# Mutating a nanobody against a PRC-barrel protein

The target is a PRC-barrel domain-containing protein from Sphingomonadaceae, or possibly one domain of it.

Target sequence: MSDHQPSGSPAAETNLLVASNRIDGTKVTGRDGDSIGSVHSLMIDKRTGRSMYAVLSLGGFLGLGKSYYPLPFELLSFDPITDSYSVTIDRRLLEGGPSWANNPPEFDQAYADRVSSYYGSPKIDLSLT

Starting nanobody (VHH) sequence: EVQLVESGGGLVQPGGSLTLSCAASGFTFSSSIMAWYRQAPGKKRELVAGIAASGYTNYMDSVKGRFTISRDNAKNSVYLQMNSLRAEDTAVYYCAAWVYIPGSRGGLQEYWGQGTLVTVSS

Backbone model:
């Protein structure tokens, strides 16, 4: 039996590839392997196809209290054994970063700079050059 | 080579105060996330306080209002001011850093100091 679905689409997930519409729910672990949340979505540079941010979903009970945290994608490590992403930073330090609950921000250069400043990561240039 | 060197631990009476210091070298301190962790005998290491590169701070609930984390980027140092100390604060305190290393992938690089003992007398 093939894992592939009909209609000419490849399988939504392999050991190293995932379809962009199936990334939601991928587990994120913190220090010592504890679950801290999940990937909600990726922010992909339309010009290069590179994932620039993972939007993490943390918190919530029955969908209440969820917040979304953009994390520069290179701060995640993928573990193919557990099929999950990990960060080394403590959950509480993640929760201090830029986030939203119901109203996503305009993800302009100023907001991107806020994310980079929080994590000490390189700025991401959003100008049309 | 990365080094984190803690100092300022010691013996103090309940209700007393201590200031811990951590001198950092070997990385770009101003863009790092810095934190203090502690570990009491027989217990897991736990985050006490953290300070982001932007200056935003986080604290565990039991130390809020008593402990203050700060950084001095000119001195490559992070501090933990501990006031109103209690017996439950007795632990080895560790300085930790998360550092973005250009050109490498797989997350922030994590570094630890060797720890400084704080004993609140009992």
């Amino acid at each position: 039996m093939s894992d592939h679905q009909p209609s000419g689409s490849p399988a939504a997930e392999t050991n190293l590839l995932v379809a962009s519409n199936r990334i939601d729910g991928t587990k994120v672990t913190g220090r010592d392997g504890d679950s801290i949340g999940s990937v909600h979505s990726l922010m992909i540079d339309k010009r290069t196809g590179r994932s620039m941010y993972a939007v993490l979903s943390l918190g919530g009970f029955l969908g209440l209290g969820k917040s979304y945290y953009p994390l520069p994608f290179e701060l995640l490590s993928f573990d193919p054994i557990t099929d999950s992403y990990s960060v080394t930073i403590d959950r509480r330090l993640l929760e201090g970063g830029p986030s939203w609950a119901n109203n996503p921000p305009e993800f302009d250069q100023a907001y991107a700079d806020r994310v980079s400043s929080y994590y000490g990561s390189p700025k991401i240039d959003l100008s049309l050059t | 080579e990365v080094q984190l060197v803690e100092s300022g631990g010691g013996l103090v009476q309940p209700g007393g105060s201590l200031t811990l210091s951590c001198a950092a070298s070997g990385f770009t301190f101003s863009s790092s996330i810095m934190a203090w962790y502690r570990q009491a005998p027989g217990k897991k290491r736990e985050l006490v306080a953290g300070i982001a590169a932007s200056g935003y701070t986080n604290y565990m609930d039991s130390v809020k209002g008593r402990f203050t984390i700060s950084r001095d980027n000119a001195k490559n140092s992070v501090y933990l001011q501990m006031n109103s100390l209690r017996a439950e604060d007795t632990a080895v305190y560790y300085c930790a850093a998360w550092v973005y290393i250009p050109g490498s992938r797989g997350g922030l690089q994590e570094y630890w100091g060797q720890g400084t003992l704080v004993t609140v007398s009992s």

The site on the target spans helices (E74, L75, R92, L93, G96, S117, Y118, Y119), strands (R31, S77, V87) and loops (L76, T88, I89, D90, G120, P122). Numbering is sequential along each chain and follows no antibody scheme.

All structures and binding outcomes are computed estimates, with no experimental test. Each mutant is made from and compared with the reference, the best design so far, which is initially the starting nanobody. Mutations are always in the binder.

## Y100D

Problem: Y100 in CDR3 hydrogen-bonds to target E74 and rests against E74, S121 and P122. Explain what Y100D does to predicted binding.

Solution: It greatly impairs predicted binding, and no reliable pose emerges. In this background, losing the ring while bringing a negative charge near E74 may be more than the other contacts can offset.

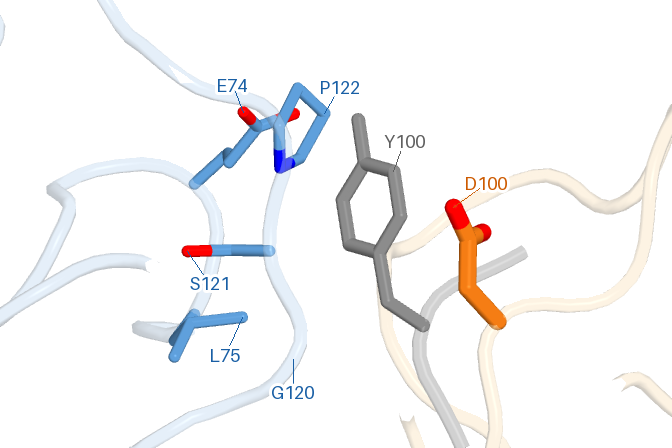
Y100D laid onto the earlier design's pose, with the old side chain gray, the new one orange, and target residues including E74, S121 and P122 blue. In every panel, a dashed line is a polar contact in that particular model; the text follows the consensus of the predictions, so the two can differ.

## Y100F/G107Y

Problem: In CDR3, Y100 hydrogen-bonds to target E74, and G107 bonds to the same residue backbone to backbone. With Y100F/G107Y, does the binder become less sticky?

Solution: Yes, it is predicted to be less sticky, and its placement is uncertain. The missing hydroxyl or the bulk replacing glycine could be responsible, but the two cannot be separated.

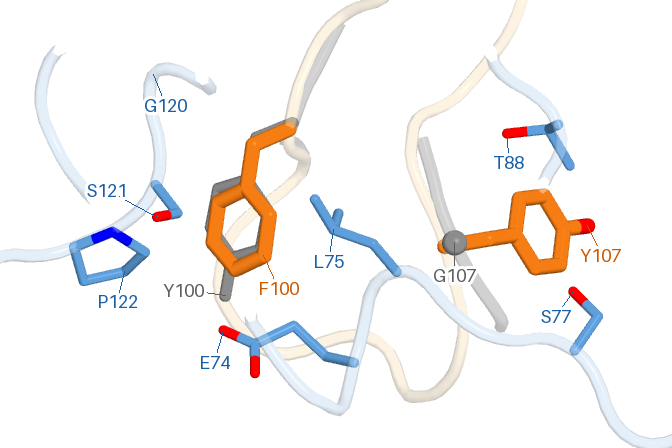
Y100F/G107Y near target E74, L75, S77 and P122.

## I33F

Problem: I33 in CDR1 lies against target Y119. Summarise the binding consequence of I33F.

Solution: Predicted binding is sharply reduced. There is no dependable pose to inspect, but since both side chains are hydrophobic, the ring's size or shape is a plausible cause.

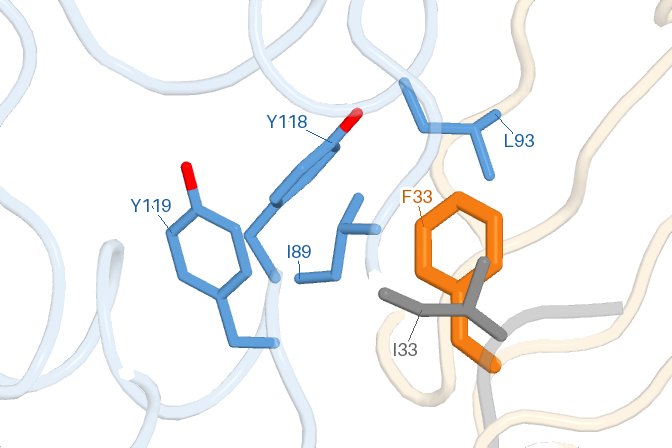
I33F with target I89, L93, Y118 and Y119.

## A53E

Problem: A53 in CDR2 grazes target S117, Y118 and G120. Were the binder to carry A53E, how would it fare?

Solution: Likely far worse than the reference. The model settles on no clear pose. Glutamate may be too large to sit so near the target's backbone, and its charge would be costly to bury.

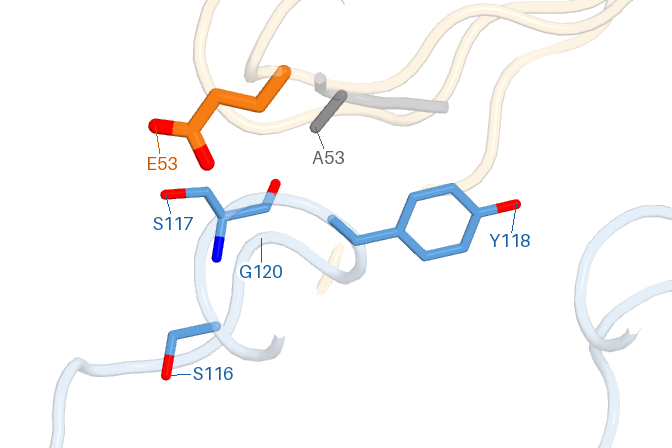
A53E beside target S117, Y118 and G120.

## Y59F/G107A

Problem: Y59 in CDR2 just reaches target R92, while G107 in CDR3 shares a backbone hydrogen bond with target E74. Is Y59F/G107A worse at binding than the reference?

Solution: No, it is predicted to be about equivalent, and neither mutation is kept. F59 has no consistent target contact. A107 retains the backbone bond, which suggests there is room for a methyl group.

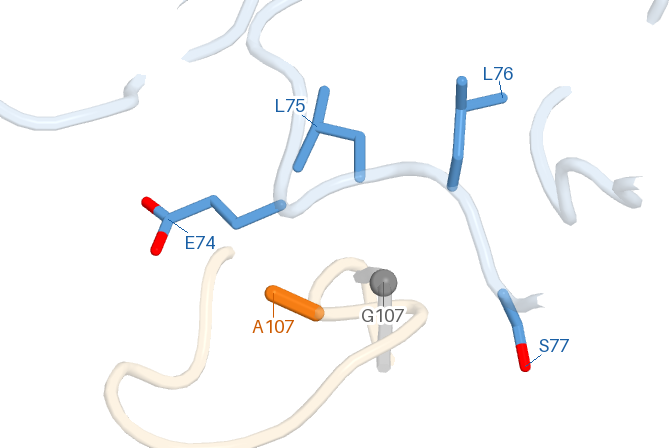
G107A alongside target E74, L75, L76 and S77.

## S54D/G106P

Problem: S54 in CDR2 makes a backbone hydrogen bond with target S117, and G106 in CDR3 brushes target E74, L76 and S77. If we make S54D/G106P, do we lose affinity?

Solution: No, we gain a great deal of predicted affinity, and this mutant becomes the reference. D54 keeps the backbone bond and adds packing against S117 and Y118. P106 still touches lightly, now also reaching target L75 and T88. Closer CDR2 packing or a CDR3 stiffened by proline could explain the gain, but neither mutation is tested alone.

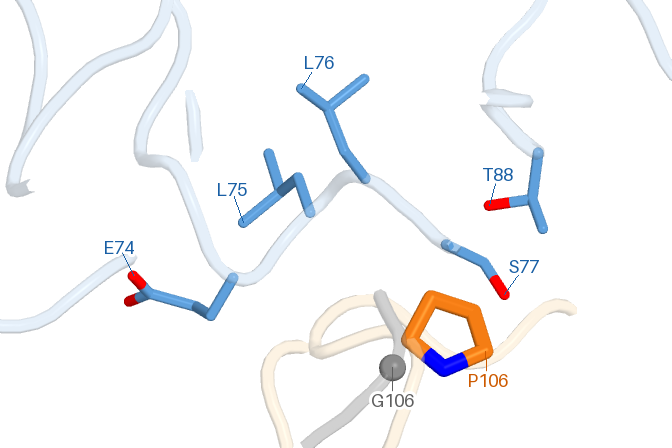
G106P with target E74, L75, L76, S77 and T88.

## A53W/Y100S

Problem: A53 in CDR2 now shares a backbone hydrogen bond with target Y118. Y100 in CDR3 bonds to target E74 and also contacts L75, S121 and P122. Explain what A53W/Y100S does to binding.

Solution: It severely impairs predicted binding, leaving no trustworthy pose. Tryptophan may crowd CDR2 away from the target, and serine gives up the aromatic surface at position 100, though each one's share is unknown.

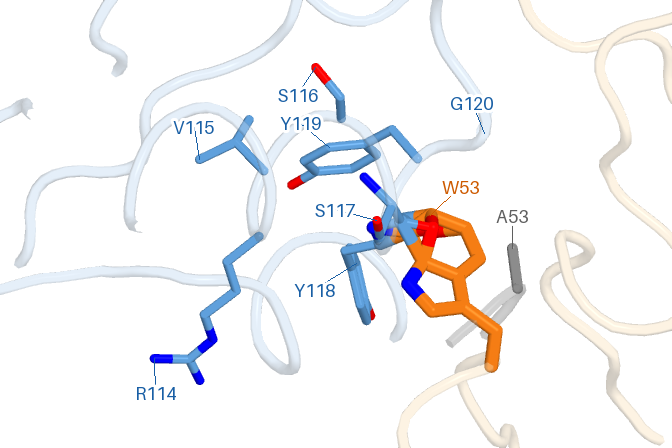
A53W beside the target stretch from R114 to G120.

## A52S/E110L

Problem: A52 in CDR2 sits against target Y118, and E110 in CDR3 forms a salt bridge with target R31. Does A52S/E110L make the binder less sticky?

Solution: Yes, it is less sticky in the prediction. S52 still meets Y118, and L110 touches R31 but cannot pair with its charge. The lost salt bridge is the likelier cause, although a polar serine against the ring may contribute.

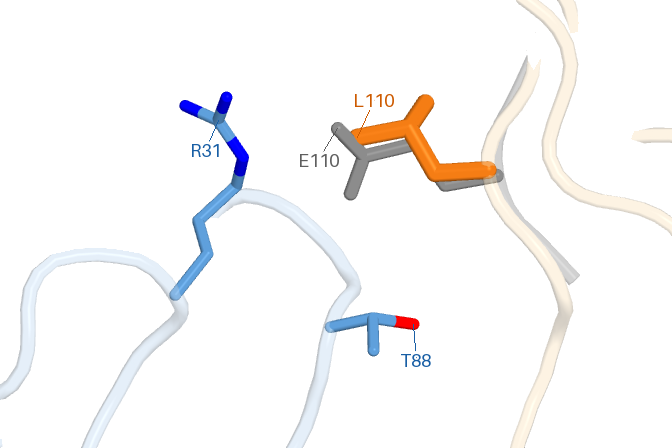
E110L with target R31 and T88.

## N58V

Problem: N58 in CDR2 makes only glancing contact with target R92, L93 and Y118. Summarise the binding consequence of N58V.

Solution: Predicted binding is enhanced, and N58V joins S54D/G106P in the reference. V58 packs against R92 and L93. Binder I33 gains contact with target I89 and L93, while framework residue L47 loses L93. Valine probably suits the nonpolar surface formed by leucine and the hydrocarbon part of arginine.

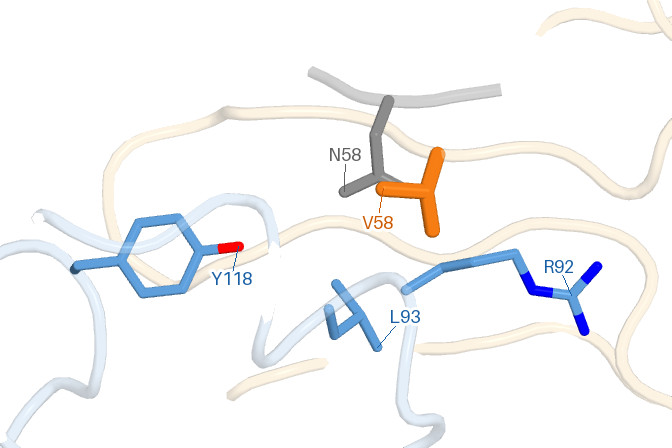
N58V with target R92, L93 and Y118.

## E110K

Problem: E110 in CDR3 pairs with target R31 and now also hydrogen-bonds to T88. Were the binder to carry E110K, how would it fare?

Solution: Likely worse than the reference. K110 puts a positive charge near R31, presumably turning attraction into repulsion. Binder W98 also loses its hydrogen bond to T88. New packing of W98 against target L93 and a backbone bond from binder L108 to T88 apparently do not compensate.

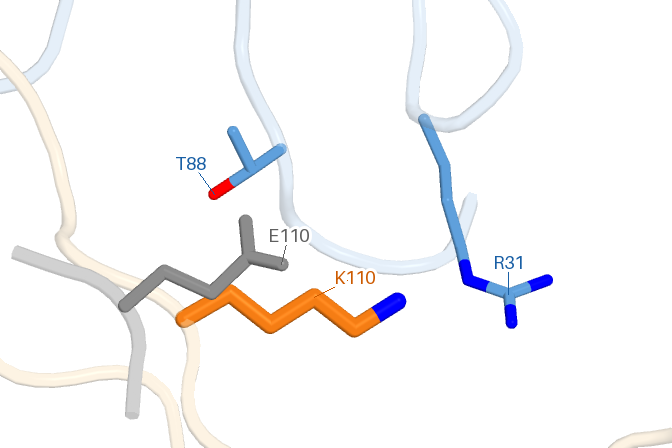
E110K with target R31 and T88.

## Y100D on the S54D/N58V/G106P background

Problem: In the current reference, Y100 in CDR3 hydrogen-bonds to target E74 and lies against E74, L75 and P122. Is the Y100D mutant worse at binding than this reference?

Solution: No, it is computed to be roughly equivalent, and it is not carried forward. D100 sits near the like charge of E74, yet contacts target E74, L75 and S121 and hydrogen-bonds to S121. The same mutation is very costly in the starting nanobody, so better contacts elsewhere may now hold the pose while aspartate finds another partner.

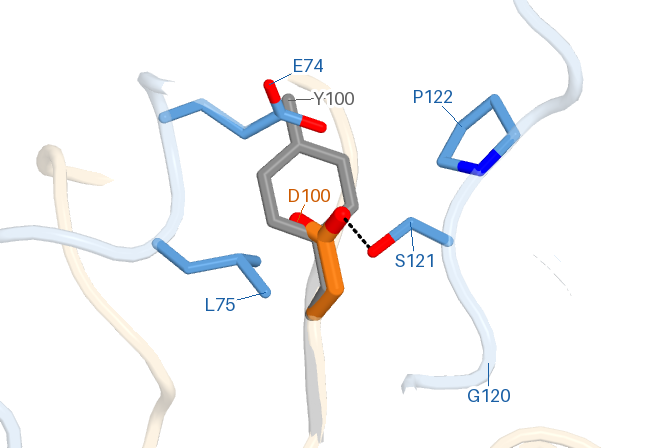
Y100D with target E74, L75, S121 and P122.

## S31F/W98I

Problem: S31 in CDR1 touches target G120. W98 in CDR3 hydrogen-bonds to target T88 and covers T88 and I89. If we make S31F/W98I, do we lose affinity?

Solution: Yes, predicted affinity falls. F31 still touches G120, but I98 hardly reaches T88. Binder I33 loses I89, binder E110 trades its T88 hydrogen bond for packing, and binder Y37 gains contact with target R31. Removing tryptophan's broad ring and hydrogen-bond donor is the probable cause, though S31F cannot be excluded.

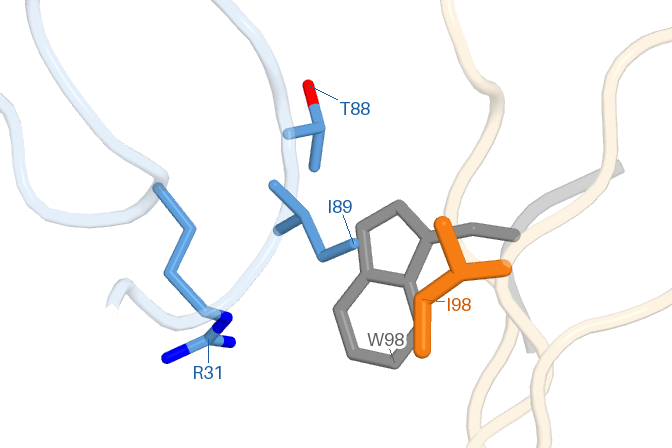
W98I with target R31, T88 and I89.

## G50S/D54M

Problem: In CDR2, G50 skims target L93, while D54 has a backbone hydrogen bond with target S117 and packs against S117 and Y118. Explain what G50S/D54M does to binding.

Solution: It strongly impairs modelled binding. S50 still skims L93, and M54 keeps only its packing with S117. Binder S31, I33 and L47 lose target G120, I89 and D90, respectively, while binder Y37, W98 and L108 gain contacts with target D90, L93 and T88. Such scattered changes suggest that the binder shifts, which either mutation could cause.

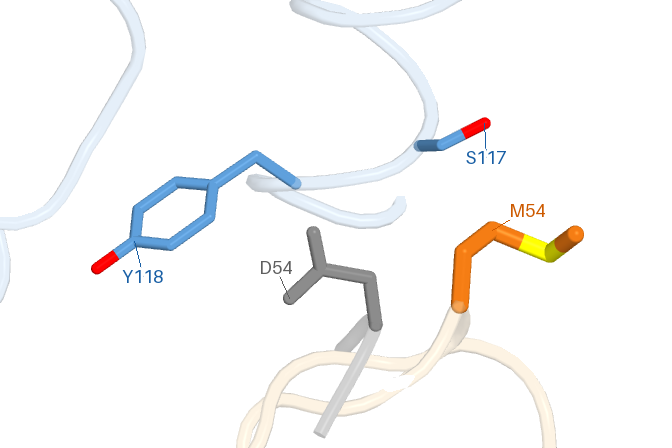
D54M with target S117 and Y118.

## V58K

Problem: V58 in CDR2 rests on target R92 and L93. With V58K, does the binder become less sticky?

Solution: Yes, it is expected to be less sticky. K58 contacts only R92, and binder I33 also loses L93, although binder L108 gains target I89. Lysine probably covers the nonpolar patch less well than valine, and its charge is a poor match for arginine.

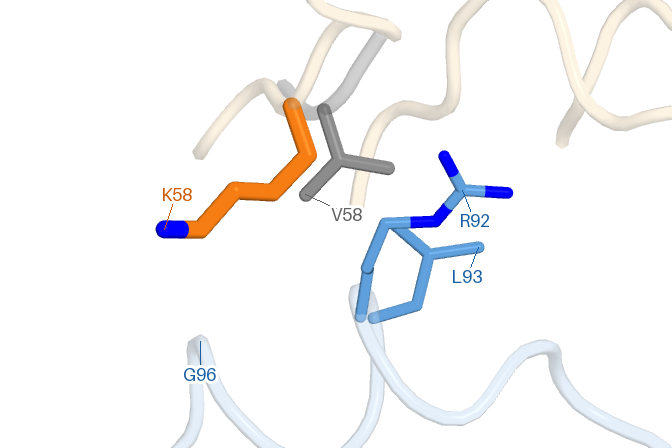
V58K with target R92, L93 and G96.

## Y59W

Problem: Y59 in CDR2 has only marginal contact with target R92. Summarise the binding consequence of Y59W.

Solution: Predicted binding is essentially unaltered, and the reference stands. W59 is just as marginal against R92. Together with the earlier Y59F/G107A result, this suggests that the choice of aromatic ring matters little here.

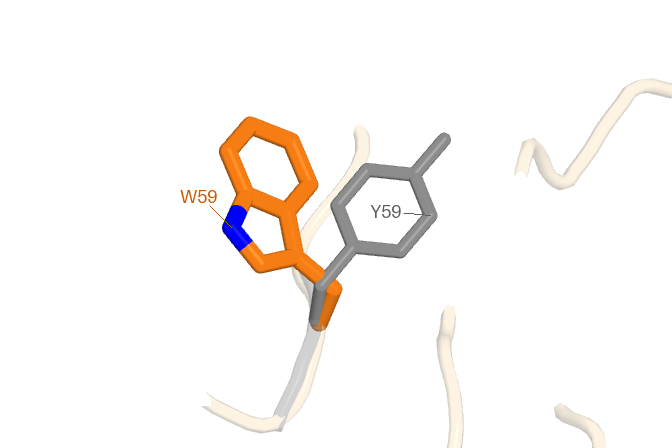
Y59W, with no target residue close enough to be drawn.

## A53R

Problem: A53 in CDR2 is hydrogen-bonded to target Y118, backbone to backbone. Were the binder to carry A53R, how would it fare?

Solution: Likely much worse than the reference. R53 bonds to the backbone of target S117 and touches G120, but the Y118 bond disappears. Binder D54 loses its bond and packing with S117, and binder S31 loses G120. The long side chain seems to pry the loop away, consistent with the glutamate and tryptophan mutants.

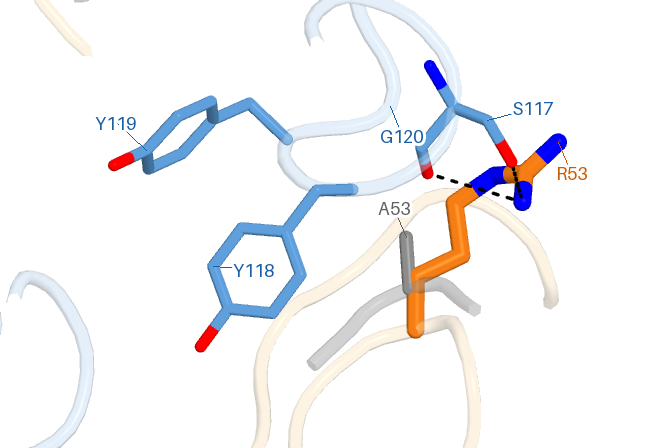
A53R with target S117, Y118, Y119 and G120.

## A53S

Problem: The reference still has A53 in CDR2, with its backbone bond to target Y118. Is the A53S mutant worse at binding?

Solution: No, its predicted binding is about equivalent, so alanine stays. S53 preserves the Y118 bond and adds one to the backbone of target S117, without evident benefit. Small size appears to matter more here than an extra hydrogen bond.

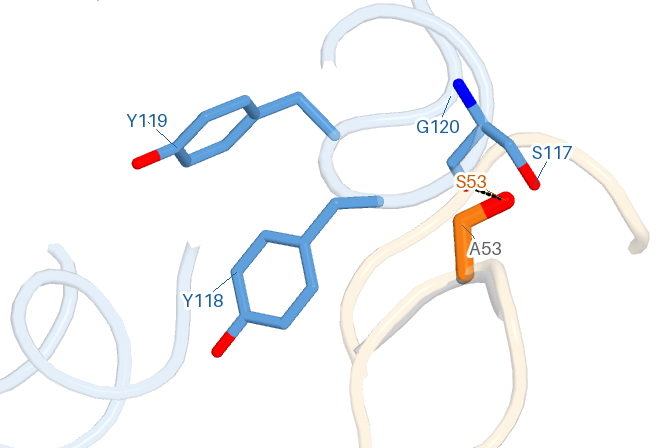
A53S with target S117, Y118, Y119 and G120.

## What this target wants from a binder

The best design in the series carries S54D/N58V/G106P. It has a confidently modelled interface and is predicted to bind far better than the starting nanobody.

Final sequence: EVQLVESGGGLVQPGGSLTLSCAASGFTFSSSIMAWYRQAPGKKRELVAGIAADGYTVYMDSVKGRFTISRDNAKNSVYLQMNSLRAEDTAVYYCAAWVYIPGSRPGLQEYWGQGTLVTVSS

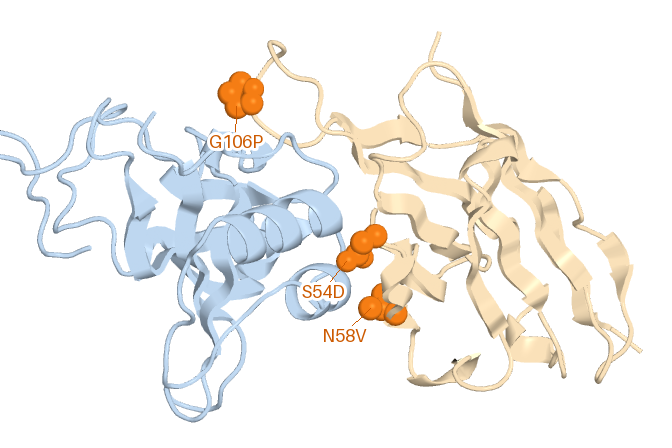
The whole final complex, with the target pale blue, the binder pale orange and the side chains that differ from the start as orange spheres.

The predictions favor a CDR2 that lies close along target S117 and Y118, held by backbone hydrogen bonds from a small residue at 53 (alanine or serine) and from D54, with A52 and Y56 against Y118. Around target I89 and L93, they favor branched hydrophobic side chains, supplied by binder I33 and V58.

In CDR3, the favored arrangement places the broad W98 ring over target T88 and I89 and the acidic E110 beside target R31. Binder P106, G107 and L108 make backbone hydrogen bonds to target S77, E74 and L75, though the benefit of P106 is known only together with D54. Alanine appears acceptable at 107, as do other aromatics at 59. Y100 is the safer choice at its position, since tolerance of aspartate depends on the background.

The predictions argue against large side chains at binder position 53, phenylalanine at 33, and lysine at 58 or 110, both of which face target arginines. With less certainty, because the evidence comes from paired mutations, they also discourage shrinking W98, making 110 nonpolar, or placing methionine at 54 or tyrosine at 107.